The target was the DUF2007 domain-containing protein from Emcibacteraceae, possibly a single domain of it.

Target sequence: MIEIFATDNSVLISRVSALFDAEEVPFVILGHHASLLGGGIMGIGQRVMVDPDYIPKALRLIRENGLKGDIDFVKGLEEG

Starting antibody Fv, numbered sequentially along each chain: VH: EVQLQQSGPELEKPGASVKISCKASGYTFTDYNINWVKQSNGKSLEWIGNIDLFFDLISYNQKFKGRATLTVDKSSSTAYMQLKSLTSEDSAVYYCARDTEDTYAMAYWGQGTTLTVSS VL: DIQMTQSPASLSASVGETVTITCRASKNIKRNLAWYQQKQGKSPQLLVYNAADLAEGVPSRFSGSGSGTQFSLKINSLQPEDFGSYYCQHYSFSSRTFGGGTKLEIK

Here is the predicted structure of the unmutated complex.
């Protein structure tokens, strides 16, 4: 699994998750660590992790559904 | 129509450098990988590397790491491959190629650029 | 690192025959394999991706099969325009590896 972006926009996460589920793109949503002291901290963001074999399809789906402009993709991913 | 137009033939001496261009049209340049492929003796195909513009990631075949440099000019939709410290073994045809919509398979190819390295 | 072993290196066949070219990967590559055709003096052309999916405009006499480490390209009812070189290729997020190629000559 490779992280393609992270966001604190819960609507965007729901939209992307529904899209990837419908199109059978293997993915996982991971949260940031939250402190338990003082009742927790608002989530900094959720990480969208995609099977590397499906990244081209995932990116096509994001483009075709008008979501590209709402996403800051990760930069400088480490070479394989 | 997706098109990749490469720069013309190159003739160089050993020890020189060369920079080959690949101008893309017919699609959004920043949405896809551009690959570079070497063909030796009209037969052997070797992947040199690619630029992934979604992630700003450059991947190289280890054989070419340190000698090949891949760059882009997003404003002109042009990719470049620079090869330094040329030897006669670098005489080959070089291709740029773009991925398919849903895979890393190379769906669209430039016309090729012939590099000749001779003393 | 993944090595791709392609066989045969060359092949002669007559128009109308059926030929099969094989490709072996040194590790399990699932279905992440493409086949390319290259005619003399031309750029390679994508024939098959995902091991068995035909690229747009490719005649149905071409078929790909296999998964894991063993793959085949089959050409049914060979036509004069099918002569040339054929290459398999493994692809991934960070690397691509070509087979050594098969030169197909029409008798």
């Amino acid at each position: 699994m490779i992280e393609i972006f992270a966001t604190d926009n819960s609507v965007l996460i729901s939209r992307v998750s529904a899209l990837f589920d419908a199109e059978e793109v293997p993915f996982v949503i991971l949260g940031h660590h939250a402190s338990l002291l003082g009742g927790g901290i608002m989530g900094i963001g959720q990480r969208v992790m995609v099977d590397p074999d499906y990244i081209p399809k995932a990116l096509r789906l994001i483009r075709e559904n008008g979501l590209k402009g709402d996403i800051d993709f990760v930069k400088g991913l480490e070479e394989g | 129509e997706v098109q990749l137009q490469q720069s013309g033939p190159e003739l160089e001496k050993p020890g020189a450098s060369v920079k080959i261009s690949c101008k893309a049209s017919g699609y959004t340049f920043t949405d896809y990988n551009i690959n570079w492929v070497k063909q030796s003796n009209g037969k052997s195909l070797e992947w040199i590397g690619n630029i992934d513009l979604f992630f700003d990631l450059i991947s190289y075949n280890q054989k070419f790491k340190g000698r090949a440099t891949l760059t882009v000019d997003k404003s002109s939709s042009t990719a470049y491959m620079q090869l330094k410290s040329l030897t006669s073994e670098d005489s080959a045809v070089y291709y740029c190629a773009r991925d398919t919509e849903d895979t890393y398979a190379m769906a669209y190819w430039g016309q090729g650029t012939t590099l000749t390295v001779s003393s | 690192d993944i090595q791709m072993t392609q066989s045969p290196a060359s092949l002669s066949a007559s128009v109308g025959e059926t030929v099969t070219i094989t490709c072996r990967a040194s590790k399990n590559i699932k279905r992440n394999l493409a086949w390319y055709q290259q005619k003399q003096g031309k750029s390679p052309q994508l024939l098959v991706y995902n091991a068995a999916d035909l690229a747009e405009g490719v005649p149905s006499r071409f078929s790909g099969s296999g998964s894991g480490t063993q793959f085949s390209l089959k050409i049914n009812s060979l036509q004069p325009e099918d002569f040339g070189s054929y290459y398999c290729q493994h692809y991934s997020f960070s690397s691509r590896t070509f087979g050594g190629g098969t030169k197909l000559e029409i008798k």

All structures and mutational effects described here were computed, and none was measured.

The first mutant, with glutamine in place of heavy Leu57 in CDR-H2, was predicted to bind more tightly. Leucine had only packed against target Leu77. Glutamine kept that contact and added a hydrogen bond to the same residue's backbone, a plausible source of the gain. This mutant became the working design.

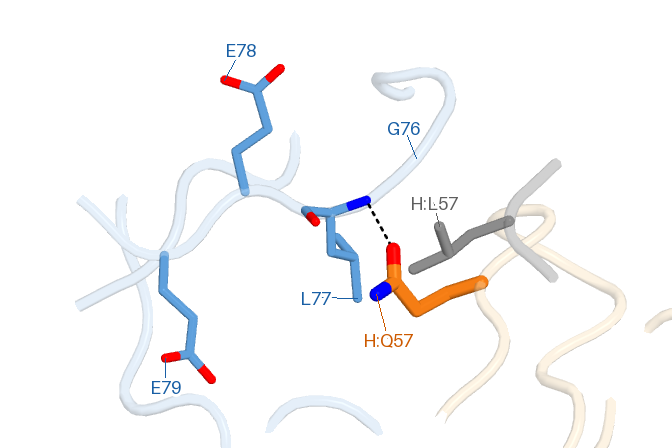
Glutamine (orange) in place of heavy Leu57 (gray), near target Gly76 to Glu79 (blue). Here and below, any dashes link polar atoms that lie close in one sampled model; the text counts only contacts that most of the models share.

Tyrosine in place of heavy Phe54, tryptophan in place of heavy Thr103 and phenylalanine in place of heavy Tyr104 were together expected to reduce affinity greatly. No reliable complex emerged, leaving the cause uncertain. Tyr104 had hydrogen-bonded to the backbone of target Pro52, which phenylalanine's side chain cannot do, and tryptophan may have crowded target Pro56.

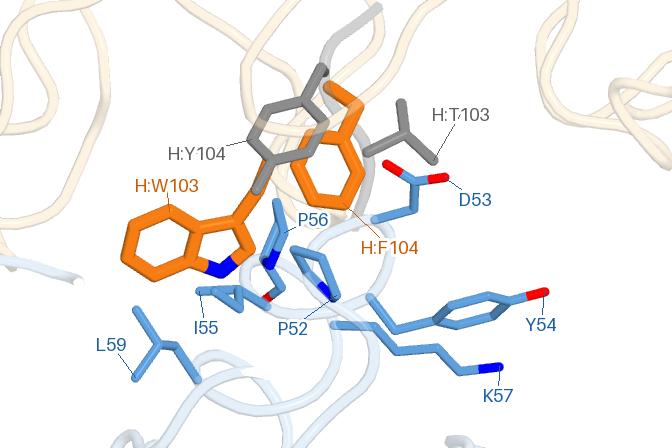
Heavy Trp103 and Phe104 overlaid on the earlier pose, beside target Pro52 to Lys57 and Leu59.

A mutant with leucine in place of heavy Asp52, histidine in place of light Asn32 and tyrosine in place of light Ser94 was predicted to bind more tightly. Leu52 put a nonpolar group near target Ile55 and Leu77. His32 traded a hydrogen bond to target Asp53 for packing against Asp53 and Tyr54. Tyr94 reached target Pro52 and hydrogen-bonded to Glu79, where serine had made no stable contact. Their contributions could not be separated, and all three entered the working design.

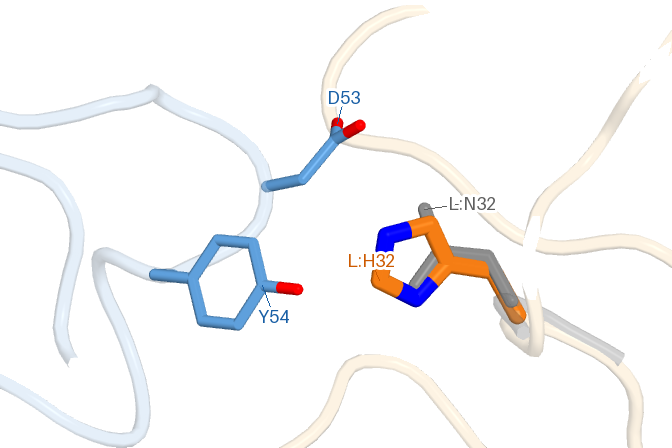
Histidine in place of light Asn32, beside target Asp53 and Tyr54.

Glutamate in place of heavy Phe54, leucine in place of heavy Phe55 and tyrosine in place of light Phe93 were expected to reduce affinity. Glu54 formed salt bridges with target Arg63 and Lys68, but Leu55 lost the ring's contacts with target Leu59, Val74 and Leu77, and Tyr93 lost its packing. The new charge pairs apparently did not repay the lost hydrophobic contact.

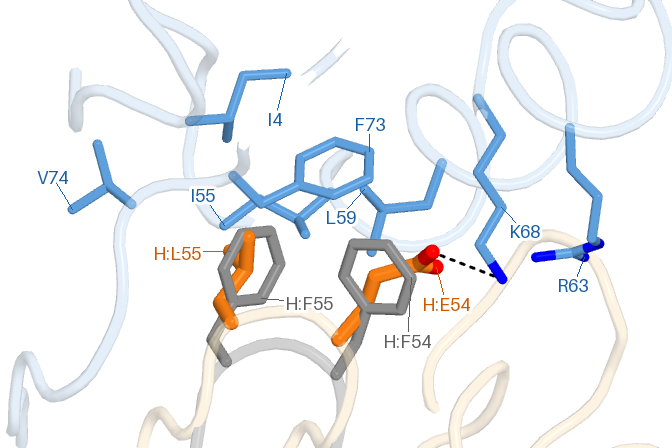
Heavy Glu54 and Leu55 among target Ile4, Ile55, Leu59, Arg63, Lys68, Phe73 and Val74.

With only tyrosine in place of light Phe93, the antibody was predicted to bind more weakly. In CDR-L3, phenylalanine had rested on target Ile2, Pro52, Ile55 and Leu77, whereas tyrosine kept just the backbone hydrogen bond to Asp53. In this background, the added hydroxyl seemed to keep the ring off that nonpolar patch. The working design was retained.

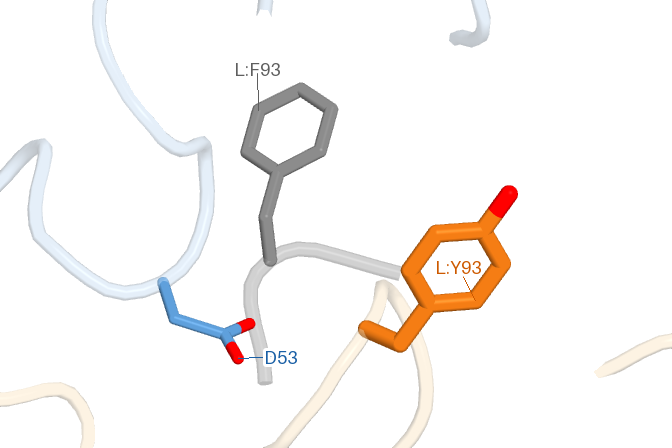
Tyrosine in place of light Phe93 near target Asp53, with the earlier binder overlaid on the new pose.

A large drop in affinity was expected from tryptophan in place of heavy Asp56, glycine in place of heavy Thr103 and asparagine in place of light Ser92. These positions only grazed the target before and after, so their own contacts did not explain it. Elsewhere, light His32 left target Tyr54, and light Phe93 lost its hydrogen bond to target Asp53.

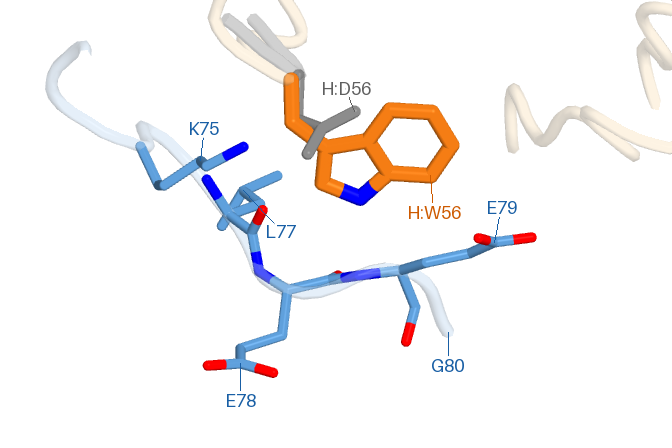
Tryptophan in place of heavy Asp56, near target Lys75 and Leu77 to Gly80.

The mutant carrying tyrosine in place of heavy Phe55, tryptophan in place of heavy Gln57 and lysine in place of light His32 was predicted to bind more weakly. Trp57 spread over target Ile2, Ile55 and Val74 to Leu77, and Lys32 paired with target Asp53. Tyr55, however, packed only against target Phe73, suggesting that added contacts nearby could not replace a well-seated Phe55.

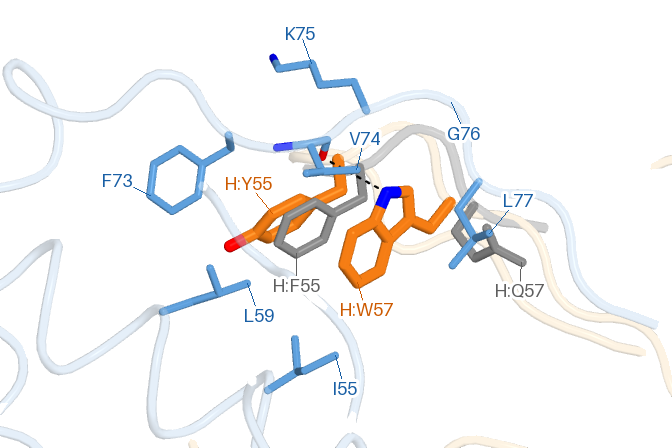
Heavy Tyr55 and Trp57 beside target Ile55, Leu59 and Phe73 to Leu77.

Phenylalanine in place of both heavy Tyr32 and heavy Tyr104, with isoleucine in place of light Phe93, was expected to reduce affinity. Heavy position 32 stayed marginal. Phe104 still packed but lost the hydrogen bond to target Pro52, and the smaller Ile93 no longer reached target Ile2 or Ile55. Either loss could have contributed.

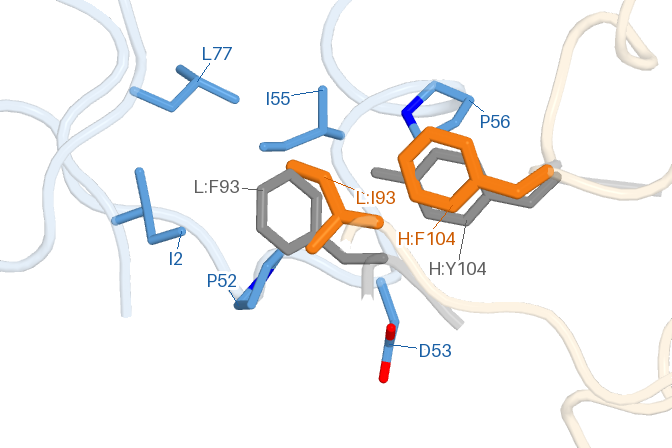
Light Ile93 and heavy Phe104 with target Ile2, Pro52, Asp53, Ile55, Pro56 and Leu77.

Leucine in place of both heavy Gln57 and heavy Thr103, with proline in place of light Lys30, gave a mutant predicted to bind far more weakly. Leu57 gave up the hydrogen bond to target Leu77, and the other two positions lost their faint contacts. The antibody also shifted, taking heavy Phe54 off target Leu59 and Phe73.

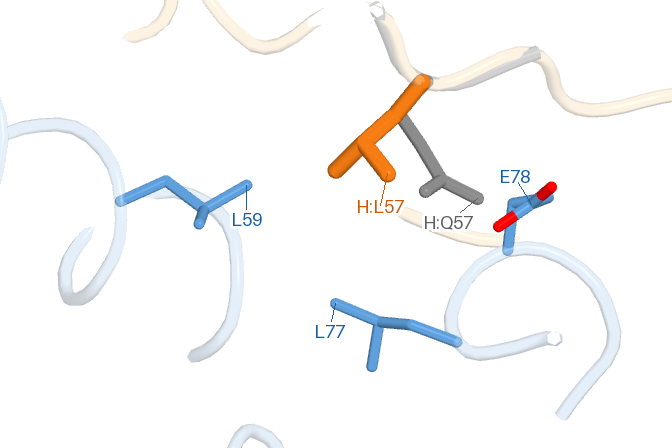
Leucine in place of heavy Gln57 near target Leu59, Leu77 and Glu78, with the earlier binder overlaid on the new pose.

In CDR-H3, leucine in place of heavy Asp102, serine in place of heavy Thr103 and histidine in place of heavy Tyr104 were expected to reduce affinity sharply. The complex could not be modelled with confidence. Asp102 had formed a salt bridge with Arg60 on the target helix, which leucine cannot do, and histidine may have been too short to reach the target Pro52 backbone.

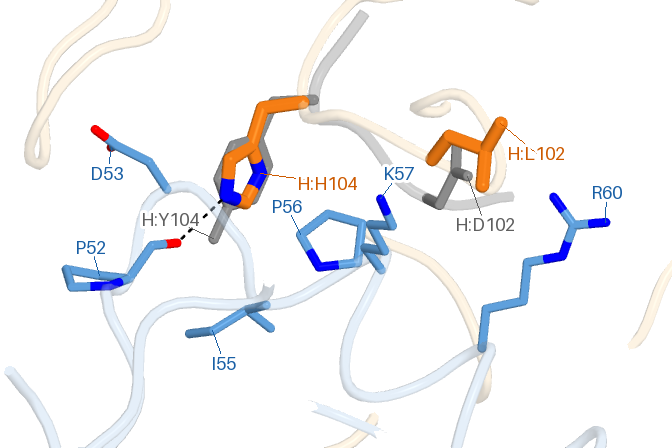
Heavy Leu102 and His104 with target Pro52, Asp53, Ile55, Pro56, Lys57 and Arg60.

Much weaker binding was predicted for lysine in place of heavy Asp31, valine in place of heavy Gln57 and tyrosine in place of heavy Asp102. The placement of the antibody was uncertain. The aspartates had paired with target Lys68 and Arg60, so removing them and adding a positive charge probably suited this basic helix poorly. Valine also lacked glutamine's hydrogen-bonding group.

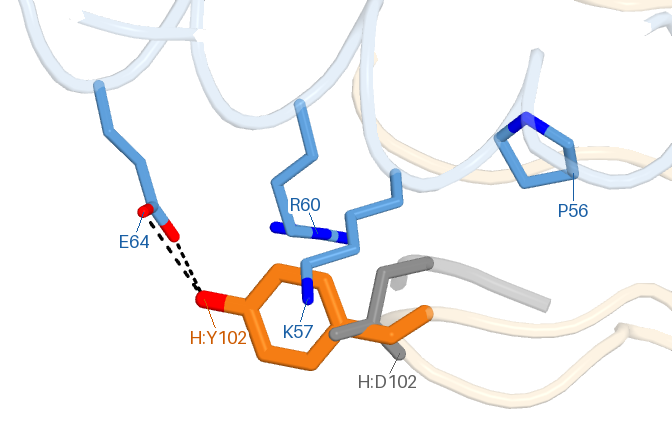
Tyrosine in place of heavy Asp102, near target Pro56, Lys57, Arg60 and Glu64.

Aspartate in place of heavy Tyr32, glycine in place of heavy Asp102 and glutamate in place of light Phe93 were expected to reduce affinity substantially. Asp32 made no lasting contact. Gly102 and Glu93 kept their backbone hydrogen bonds to target Lys57 and Asp53, but the salt bridge to target Arg60 and the packing of both positions disappeared. Backbone bonds alone appeared insufficient.

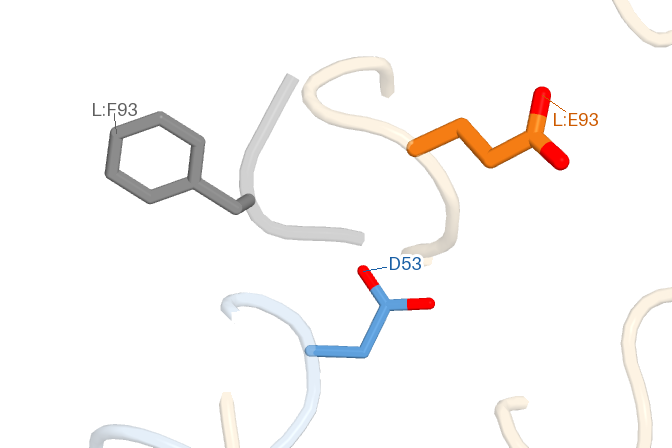
Glutamate in place of light Phe93 near target Asp53, with the earlier binder overlaid on the new pose.

A mutant with asparagine in place of heavy Asp56, glutamine in place of light Ser92 and tyrosine in place of light Phe93 was predicted to bind far more weakly. Asn56 and Gln92 made little or no contact, and Tyr93 again failed to pack. Heavy Phe55 and Gln57 also lost their hydrogen bonds to target Gly76 and Leu77, hinting that Asp56 had helped to shape CDR-H2.

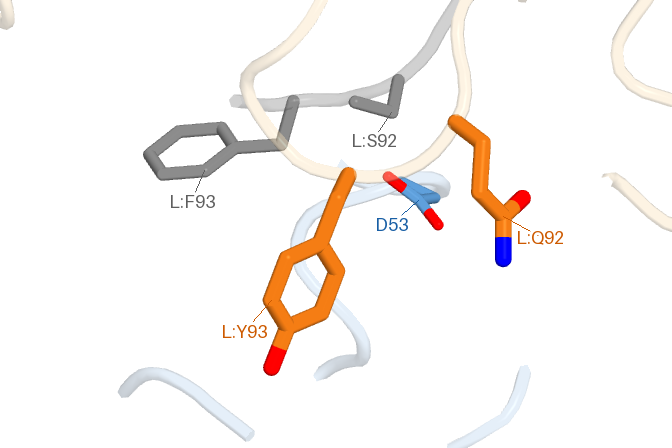
Light Gln92 and Tyr93 near target Asp53, with the earlier binder overlaid on the new pose.

Glutamate in place of heavy Phe54, serine in place of heavy Gln57 and tyrosine in place of light Phe93 left predicted affinity about the same. Glu54 stayed against target Leu59 and Phe73, paired with Lys68 and gained a backbone hydrogen bond to Lys75. Ser57 preserved the hydrogen bond to target Leu77. The heavy mutations seemingly offset the lost packing of Tyr93, but the mutant was not adopted.

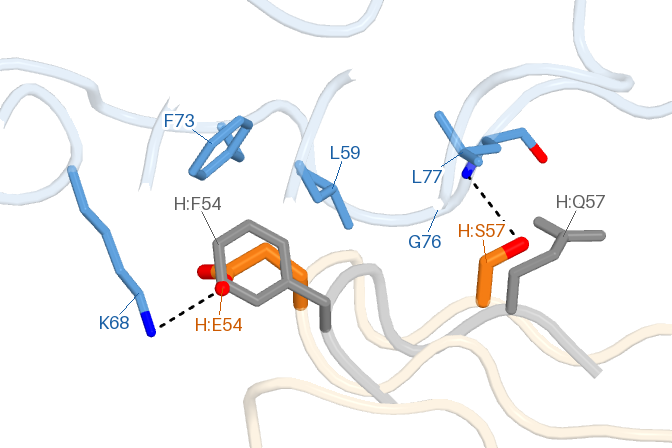
Heavy Glu54 and Ser57 with target Leu59, Lys68, Phe73, Gly76 and Leu77.

Little change in affinity was expected from tyrosine in place of heavy Phe54, lysine in place of heavy Glu101 and lysine in place of light Tyr94. Lys101 lost the salt bridge to target Arg63, but heavy Asp31 took it up and Tyr54 packed there too. Lys94 kept only packing against target Glu79. Gains and losses may have cancelled, and the working design stood.

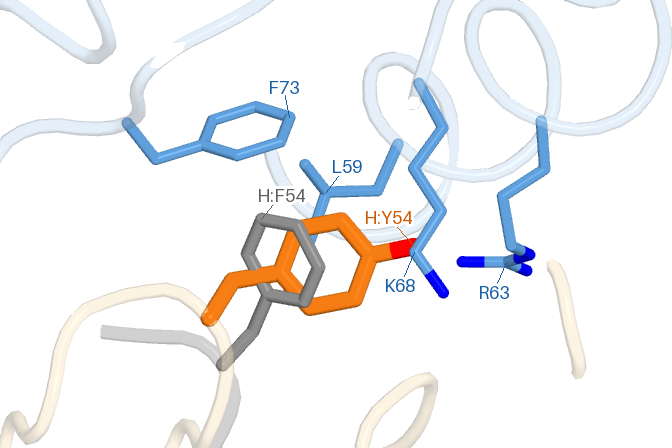
Tyrosine in place of heavy Phe54, among target Leu59, Arg63, Lys68 and Phe73.

Methionine in place of heavy Leu52, glutamate in place of heavy Phe54 and tyrosine in place of light Phe93 were expected to enhance affinity. The longer methionine packed against target Ile55 and Leu77, which leucine had only brushed, and Glu54 again paired with target Lys68. This time Tyr93 packed against target Ile2, Pro52 and Leu77. Met52 may have completed a patch that accommodated tyrosine, although it was not tested alone. All three mutations were kept.

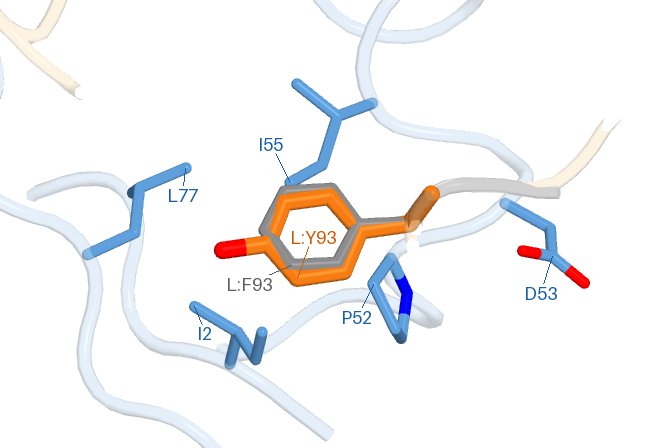
Tyrosine in place of light Phe93, among target Ile2, Pro52, Asp53, Ile55 and Leu77.

This mutant was the best design overall, with a confidently modelled interface, and was predicted to bind far more tightly than the starting antibody. It carried heavy Met52, Glu54 and Gln57 and light His32, Tyr93 and Tyr94.

Final sequence: VH: EVQLQQSGPELEKPGASVKISCKASGYTFTDYNINWVKQSNGKSLEWIGNIMLEFDQISYNQKFKGRATLTVDKSSSTAYMQLKSLTSEDSAVYYCARDTEDTYAMAYWGQGTTLTVSS VL: DIQMTQSPASLSASVGETVTITCRASKNIKRHLAWYQQKQGKSPQLLVYNAADLAEGVPSRFSGSGSGTQFSLKINSLQPEDFGSYYCQHYSYYSRTFGGGTKLEIK

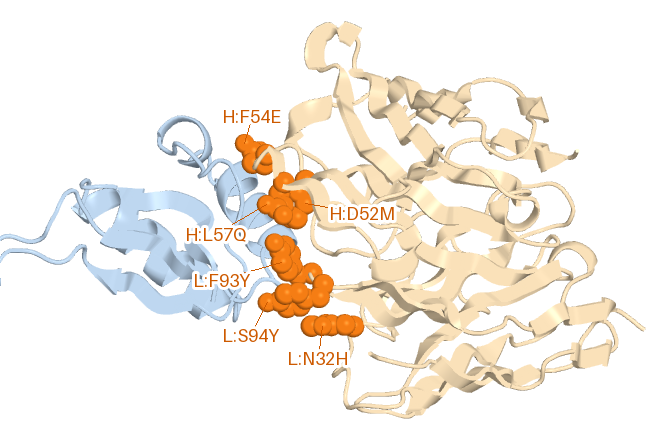
The final complex, with the target pale blue, the binder pale orange and side chains differing from the start as orange spheres.

The predictions favored a binder that covered the target's hydrophobic surface around Ile2, Ile4, Ile55, Leu59, Phe73 and Leu77, using phenylalanine at heavy 55, a long nonpolar side chain at heavy 52 and an aromatic ring at light 93. Tyrosine at light 93 accompanied a gain only alongside heavy Met52 and Glu54. Along the basic helix, they favored acidic residues, with aspartate at heavy 102 facing target Arg60, and aspartate at heavy 31 and glutamate at heavy 54 facing Lys68, although heavy 54 also tolerated aromatic rings. Exposed target backbone at Leu77 and Pro52 suited hydrogen-bonding side chains, glutamine at heavy 57 and tyrosine at heavy 104.

The changes to avoid were replacing heavy Phe55, Asp102 or Tyr104 and making light 93 smaller or charged. Mutants altering heavy Asp56, heavy Thr103 or light Ser92 also fared poorly despite the slight contacts of those residues. All of these cautions rested on combined mutations, so the individual costs remained uncertain.